Mutations in a minibinder against a MurR/RpiR family transcriptional regulator

The target was a MurR/RpiR family transcriptional regulator from Amedibacillus dolichus.

Target sequence: MKMSVLVKLREYHTLSNSENEVRMYILRNSKKVISMSTQELAAKSYTSPATVIRLCKRLELKGYSELKIQLASEIKAFETMNLDVVDQTTFKKGDSLTELIDKVTDISIHSIEETRLLLDYEVLLCVARQIMDASIIDLYGVGASNNIAFDAGYKFMRIGKSISCLSLIDRQRIQAINSDSSHFAIIISYSGETPEIIEIAKILEKNNVPAVSITGSIQNQLVNLVEYNLFVSSRESNF

Starting binder sequence: MKKRVRDLFKKFLQSFLISFVINLLAIEVAKKNGNKDDVKKGIIMYISDVLYYFFSSIIYLYYFLNDDDDDDD

Predicted starting complex, target first:
């Protein structure tokens, strides 16, 4: 059975630097890539058309045209299922409990599947190693993400990790100022554009604190300020 | 009203997906420690998150879909 192109891209870890640039661009911009020429993709990923073709061969594809066809098919499959379940009229007044259970189940399954495709397994393992080795895990998030940060802290605490998570943003800034390379930072921001979080990420970068972002957008300011990024589905933004 | 219902569910889904990734990390750390009890705790926490998200989403959607008063305007 033929493996998904997106899964193959996620799993390949022995690529040249140039091939990895193309890989990352495709993973970050899959919808845009289906309308790009080989030349455009090479330009956008700061590589050459030859590099794009080599990546296609590594994926066991005949060329860039086949890559685009398969990528478009996979994206359409996910979008079609989302359009069947999650749109502005999906949840209707008078829906029965059974209908709501079915709808929530279907949306949840699709969102988990998309998040699985976005996960870079090498990054996940690296972050797990960083968490194991750190003297303390510092968690950051504002608003709803602060609640998630506290819950994450509890989960790591239950498995024996030392954690620090503070509610007030001024105290989170002080936490970042006092951090060093023996810390590991987990930064939760769905948009990756929250001003207070961007400020914290800059402080952590200045202090050489290894950090991971957990975010719903692969193109945001936060992604460029931290060494590691874990992406979650953002399909709700298509509604 | 449909916008409010959509926005509420989007927040639950976002929180759940972030928690899903955090649970994967916690389970992976527990596996590397070699502690089977910690792996079991991680799986239990994941199941708890799924149940909370699932029932919270359904209860809020059911309640808000049947609440059509004027306080949201």

All structures and effects on binding described here were computed, and none was tested experimentally.

The first design carried p.Arg6Phe, at a first-helix binder position that touched target Gln88. Its affinity was estimated to be close to that of the starting design, which remained the running best. Phe6 also reached target Val86 and Asp87, but the broader contact brought no evident benefit.

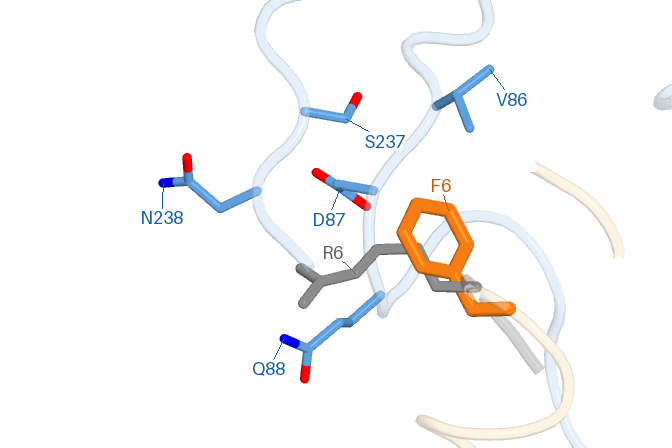
Binder p.Arg6Phe beside target Val86, Asp87 and Gln88, with the old side chain in gray, the new one in orange and target residues in blue. Each close-up shows one of several predicted models, with close polar atoms joined by dashes; only those that persist from model to model count as bonds in the text.

In the binder's second helix, p.Tyr62Lys replaced a ring that rested on target Leu100. The predicted consequence was preserved binding, and the mutation was not kept. Lys62 still met Leu100 and hydrogen-bonded to the target's Asp95 backbone, perhaps compensating for the ring.

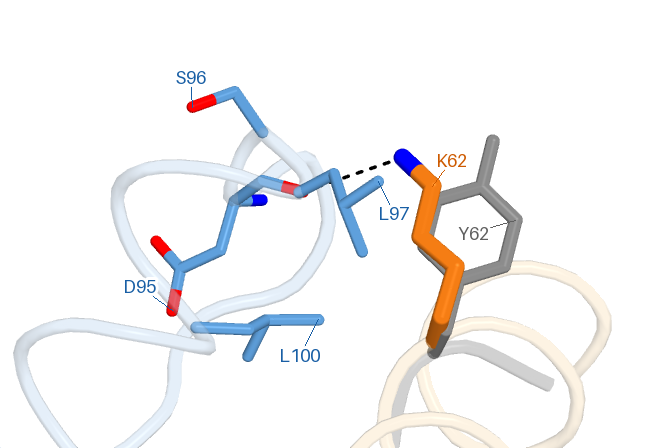
Binder p.Tyr62Lys with target Asp95, Leu97 and Leu100.

The double mutation p.Ser19Ile/p.Asn66Asp changed both helices. Ser19 had only grazed target Ile148, Asp151 and Lys155, and Asn66 had grazed target Gly94. In silico, the pair raised affinity, and this design became the running best. Ile19 settled against Ile148, while Asp66 met target Lys93 and hydrogen-bonded to the Gly94 backbone. Either the nonpolar contact or the polar one could have helped, as neither mutation was tested alone.

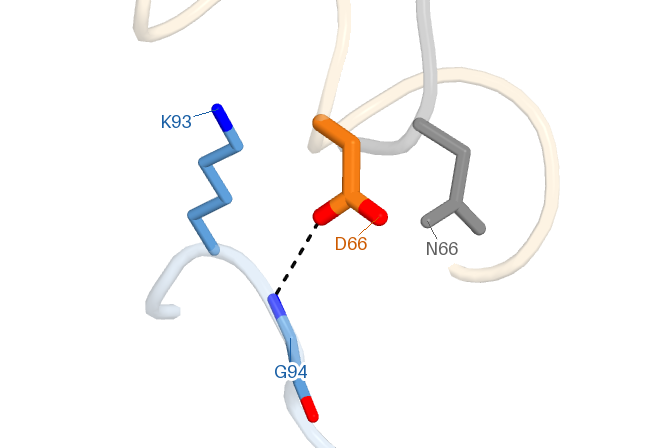
Binder p.Asn66Asp with target Lys93 and Gly94.

The first-helix mutation p.Leu25Ile altered a residue lying against target Leu124, Val127, Phe156 and Leu230. Predicted affinity held steady, and Leu25 was retained. Isoleucine lost Leu124 but kept the others, suggesting that this hydrophobic patch accepted either shape.

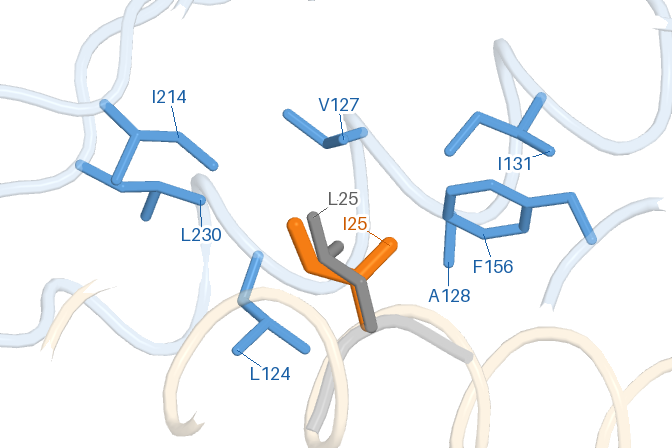
Binder p.Leu25Ile among target Leu124, Val127, Phe156 and Leu230.

Evaluated next was p.Lys41Glu, at a second-helix position touching target Arg158. This binder was predicted to bind as strongly as the running best and was set aside. Glu41 formed a salt bridge with Arg158, whose benefit may have been offset by the cost of stripping water from both charges.

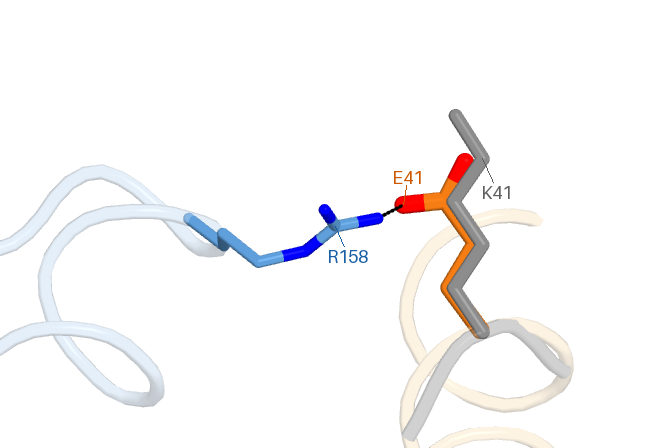
Binder p.Lys41Glu with target Arg158.

The p.Ser15Gln mutation lengthened a first-helix side chain that contacted target Ile148. The variant's affinity was estimated to be close to that of the running best, which stayed unchanged. Gln15 met the same isoleucine, which offered no side-chain partner for its amide.

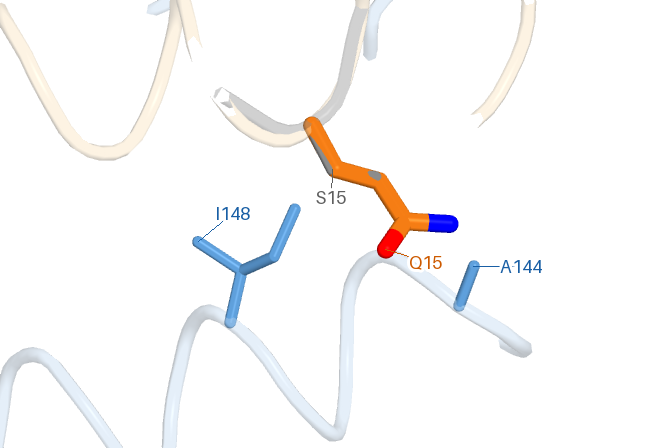
Binder p.Ser15Gln near target Ala144 and Ile148.

Late in the first helix, p.Lys32Met replaced a lysine that touched target Ala128 and Met132 and lay near the positive Arg129. The modeled consequence was strengthened binding, and the mutation was carried forward. Met32 lay along target Leu125, Ala128, Arg129 and Met132. It probably relieved charge repulsion while supplying a flexible nonpolar chain suited to this largely hydrophobic helix face.

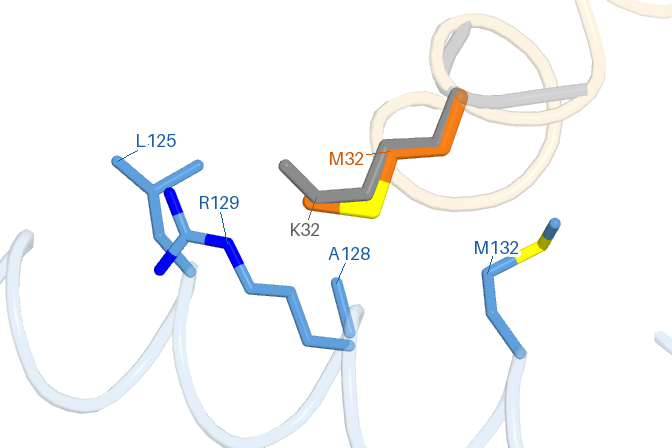
Binder p.Lys32Met with target Leu125, Ala128, Arg129 and Met132.

The p.Ser48Glu mutation affected a second-helix serine with no stable target contact. In silico, it did not alter affinity, and it was dropped. Glu48 likewise found no partner, and small contact shifts elsewhere had no apparent net effect.

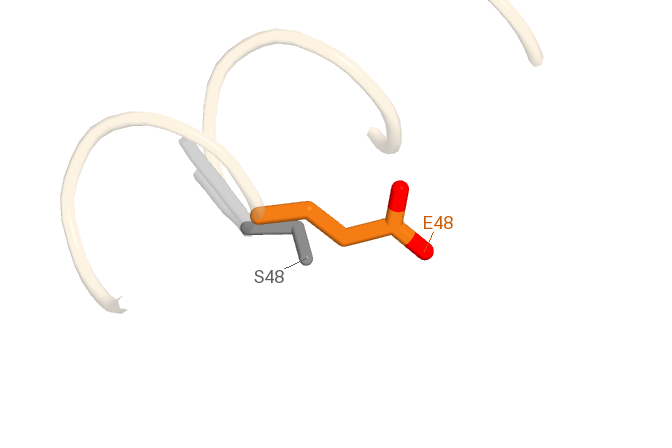
Binder p.Ser48Glu, with no target residue near enough to be drawn.

In p.Phe9Asn/p.Phe20Gln, two first-helix rings became amides. Phe9 had contacted target Phe91, Val104, Ile107 and Phe239, and Phe20 had contacted target Ile112 and Thr115. Predicted affinity went down, and the pair was discarded. Asn9 kept only Phe239, Gln20 merely brushed Ile112, and binder Tyr53 lost its hydrogen bond to target Ser108. Reduced hydrophobic burial was the likely cause, though it could not be assigned to either position.

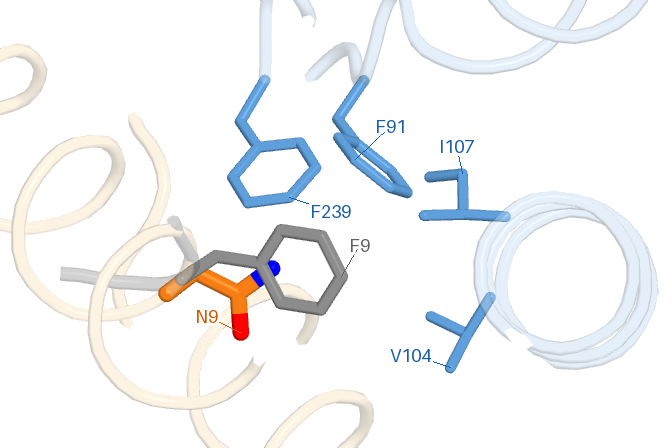
Binder p.Phe9Asn with target Phe91, Val104, Ile107 and Phe239.

The next design tested p.Ile22Leu, where the first helix met target Ala152 and Ile214. It was expected to bind as strongly as the running best and was not adopted. Leu22 kept both contacts, so the position of the branch seemed to matter little.

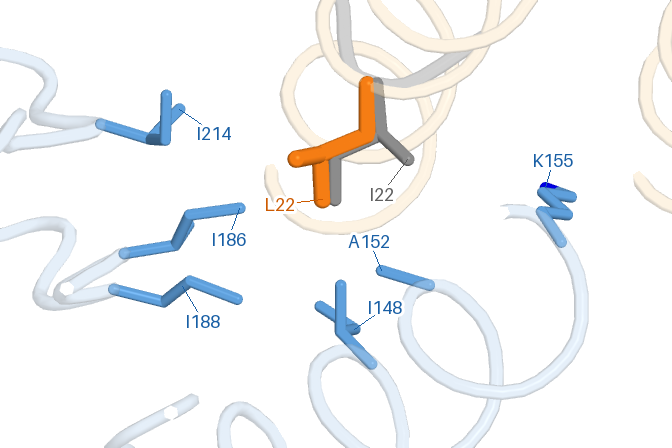
Binder p.Ile22Leu with target Ala152 and Ile214.

The p.Val29Tyr mutation enlarged a first-helix residue nestled among target Ala128, Ile131, Met132 and Ile159. The variant's affinity was estimated to be lower than that of the running best, so Val29 stayed. Tyr29 gained target Phe156 but lost Ala128, and binder Asn33 lost its hydrogen bond to the Ile159 backbone. The ring was probably too bulky for a site that valine fitted.

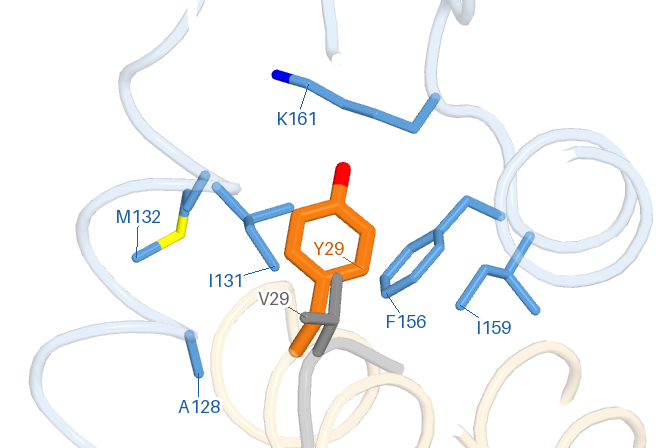
Binder p.Val29Tyr among target Ala128, Ile131, Met132, Phe156 and Ile159.

The pair p.Leu13Tyr/p.Met45Arg changed a first-helix leucine touching target Ser111 and a second-helix methionine lying against target Tyr154, Lys155 and Arg158. The computed consequence was weakened binding, and neither mutation was kept. Tyr13 hydrogen-bonded to Ser111 and reached target Ile107, Glu236 and Phe239, while binder Phe9 lost Ile107. Arg45 formed a salt bridge with target Asp151 but sat near the positive Lys155 and lost Tyr154 and Arg158. Crowding by the ring or an ill-placed charge could each have outweighed the new bonds.

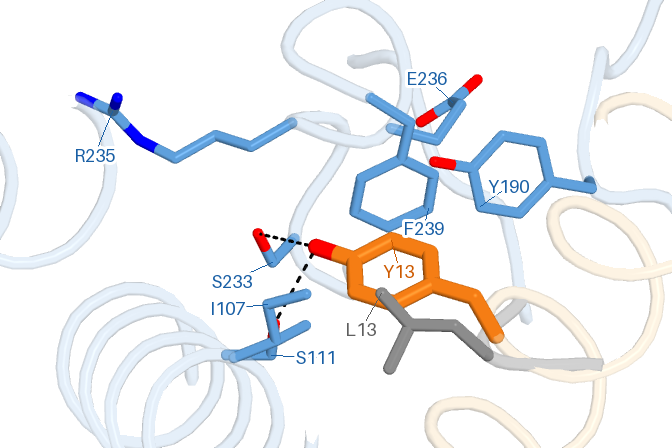
Binder p.Leu13Tyr with target Ile107, Ser111, Glu236 and Phe239.

The p.Ala26Val mutation enlarged a first-helix residue whose sole partner was target Phe156. In silico, it raised affinity, giving a new running best. Val26 kept Phe156 and added target Lys155 and Ile159, probably filling space that alanine had left empty. Binder Glu28 also gained a hydrogen bond to target Tyr121.

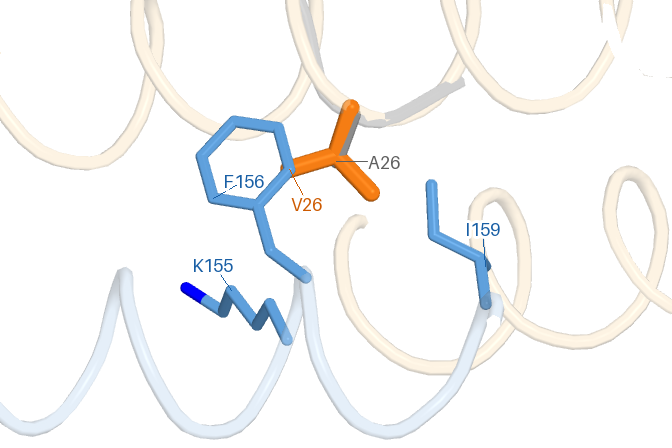
Binder p.Ala26Val with target Lys155, Phe156 and Ile159.

One helical turn further on, p.Ala30Leu replaced an alanine touching target Ile159. Modeled affinity went down, and the alanine was retained. Leu30 gained no further partner, while binder Ile18 lost target Tyr190 and binder Ile19 lost target Ile148. The larger side chain may have displaced the helix, although its own contacts did not explain the result.

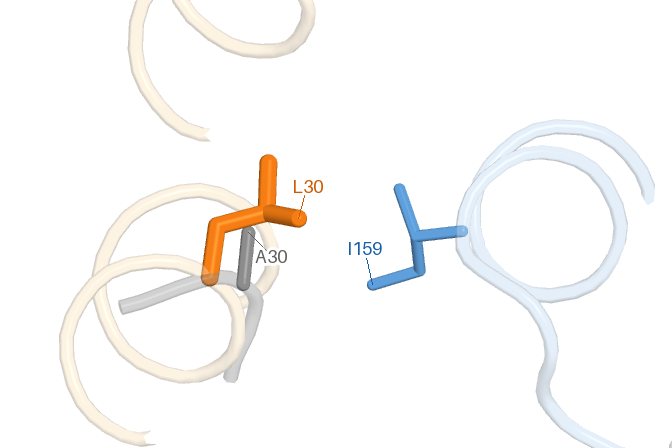
Binder p.Ala30Leu with target Ile159.

Also evaluated was p.Ile18Asp, at a first-helix position surrounded by target Ile148, Ile188, Tyr190, Ile214 and Val232. This binder was predicted to bind more weakly than the running best and was rejected. Asp18 made only glancing contacts, and probably left the hydrophobic pocket underfilled while introducing an unpaired charge.

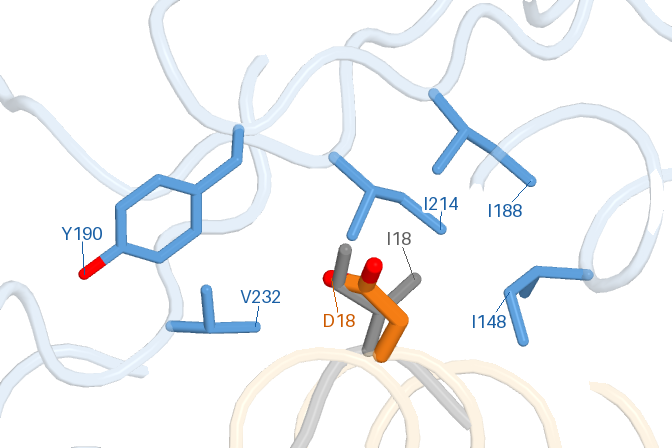
Binder p.Ile18Asp among target Ile148, Ile188, Tyr190, Ile214 and Val232.

The p.Arg6Phe mutation was then tested in the current running best, where Arg6 hydrogen-bonded to the backbone of target Phe91. Affinity was again estimated to be about the same, and Arg6 stayed. Phe6 exchanged that bond for nonpolar contact with Phe91, apparently an even trade.

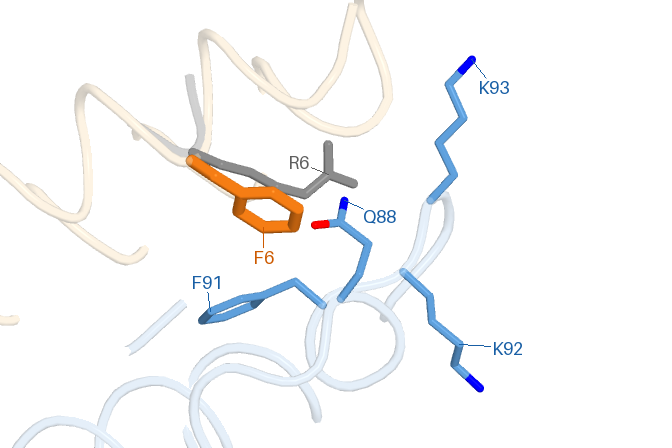
Binder p.Arg6Phe with target Gln88, Phe91, Lys92 and Lys93.

In the second helix, p.Gly42Ala added a methyl group at a position lacking any persistent target contact. The predicted consequence was preserved binding, and the running best stood. Ala42 also stayed clear of the target, and alanine's greater helix propensity gave no visible advantage.

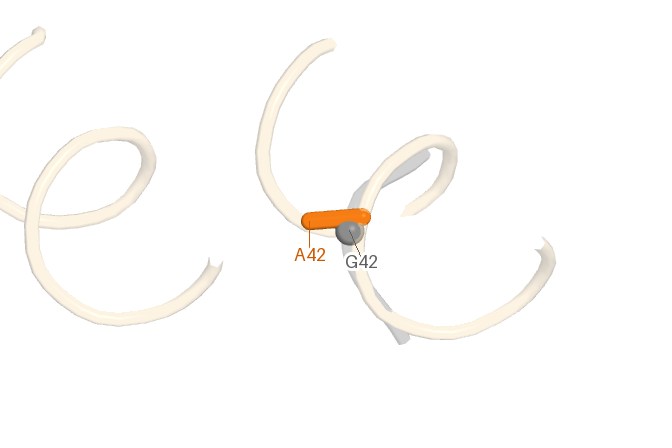
Binder p.Gly42Ala, with no target residue near enough to be drawn.

The p.Leu13Lys mutation replaced the first-helix leucine touching target Ser111. In silico, it did not alter affinity, and it was not retained. Lys13 hydrogen-bonded to Ser111, suggesting that this site tolerated a flexible polar chain. This did not settle which mutation had been responsible in p.Leu13Tyr/p.Met45Arg.

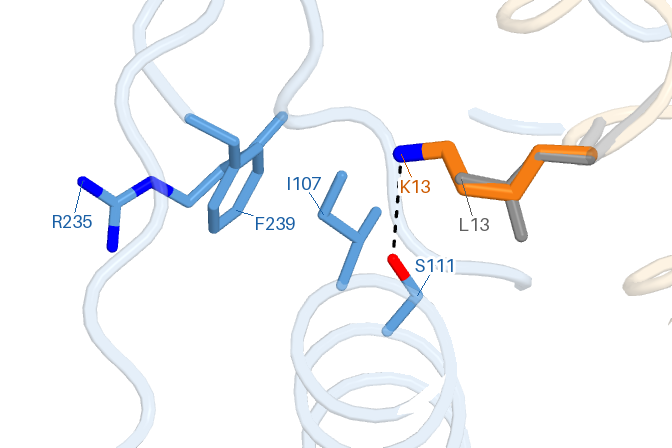
Binder p.Leu13Lys with target Ile107, Ser111, Arg235 and Phe239.

The best design overall carried p.Ser19Ile/p.Ala26Val/p.Lys32Met/p.Asn66Asp. It was predicted to bind far better than the starting design, with a confidently modeled interface.

Final binder sequence: MKKRVRDLFKKFLQSFLIIFVINLLVIEVAKMNGNKDDVKKGIIMYISDVLYYFFSSIIYLYYFLDDDDDDDD

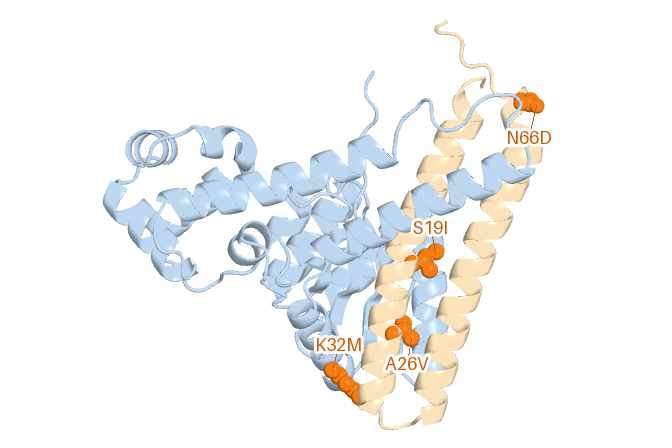
The final complex, with the target in pale blue, the binder in pale orange and side chains that differ from the start as orange spheres.

The predictions favored a long hydrophobic face on the binder's first helix, with side chains sized to each site. Binder position 18 called for a nonpolar residue such as isoleucine in the pocket around target Ile148, Ile188, Ile214 and Val232, while positions 22 and 25 accepted leucine or isoleucine. Near target Phe156 and Ile159, the models preferred valine at 26 and 29 and alanine at 30. Uncharged methionine suited position 32, beside target Arg129. Ile19 and Asp66 were supported only as a pair, as were Phe9 and Phe20. On the second helix, binder Phe54, Ile58 and Leu61 covered the target surface around Leu100, Ile101 and Val104, and binder Asp49 and Tyr53 bonded to target Lys155 and Ser108, although none of these was varied.

The predictions disfavored aspartate at binder position 18, bulky replacements at 29 or 30, amides in place of both phenylalanines at 9 and 20, and Tyr13 combined with Arg45. A new salt bridge or hydrogen bond at positions 13, 41 or 62 did not by itself raise predicted affinity. The single mutations that did raise it extended nonpolar contact, either by a modest increase in size or by removing a charge that faced a like charge.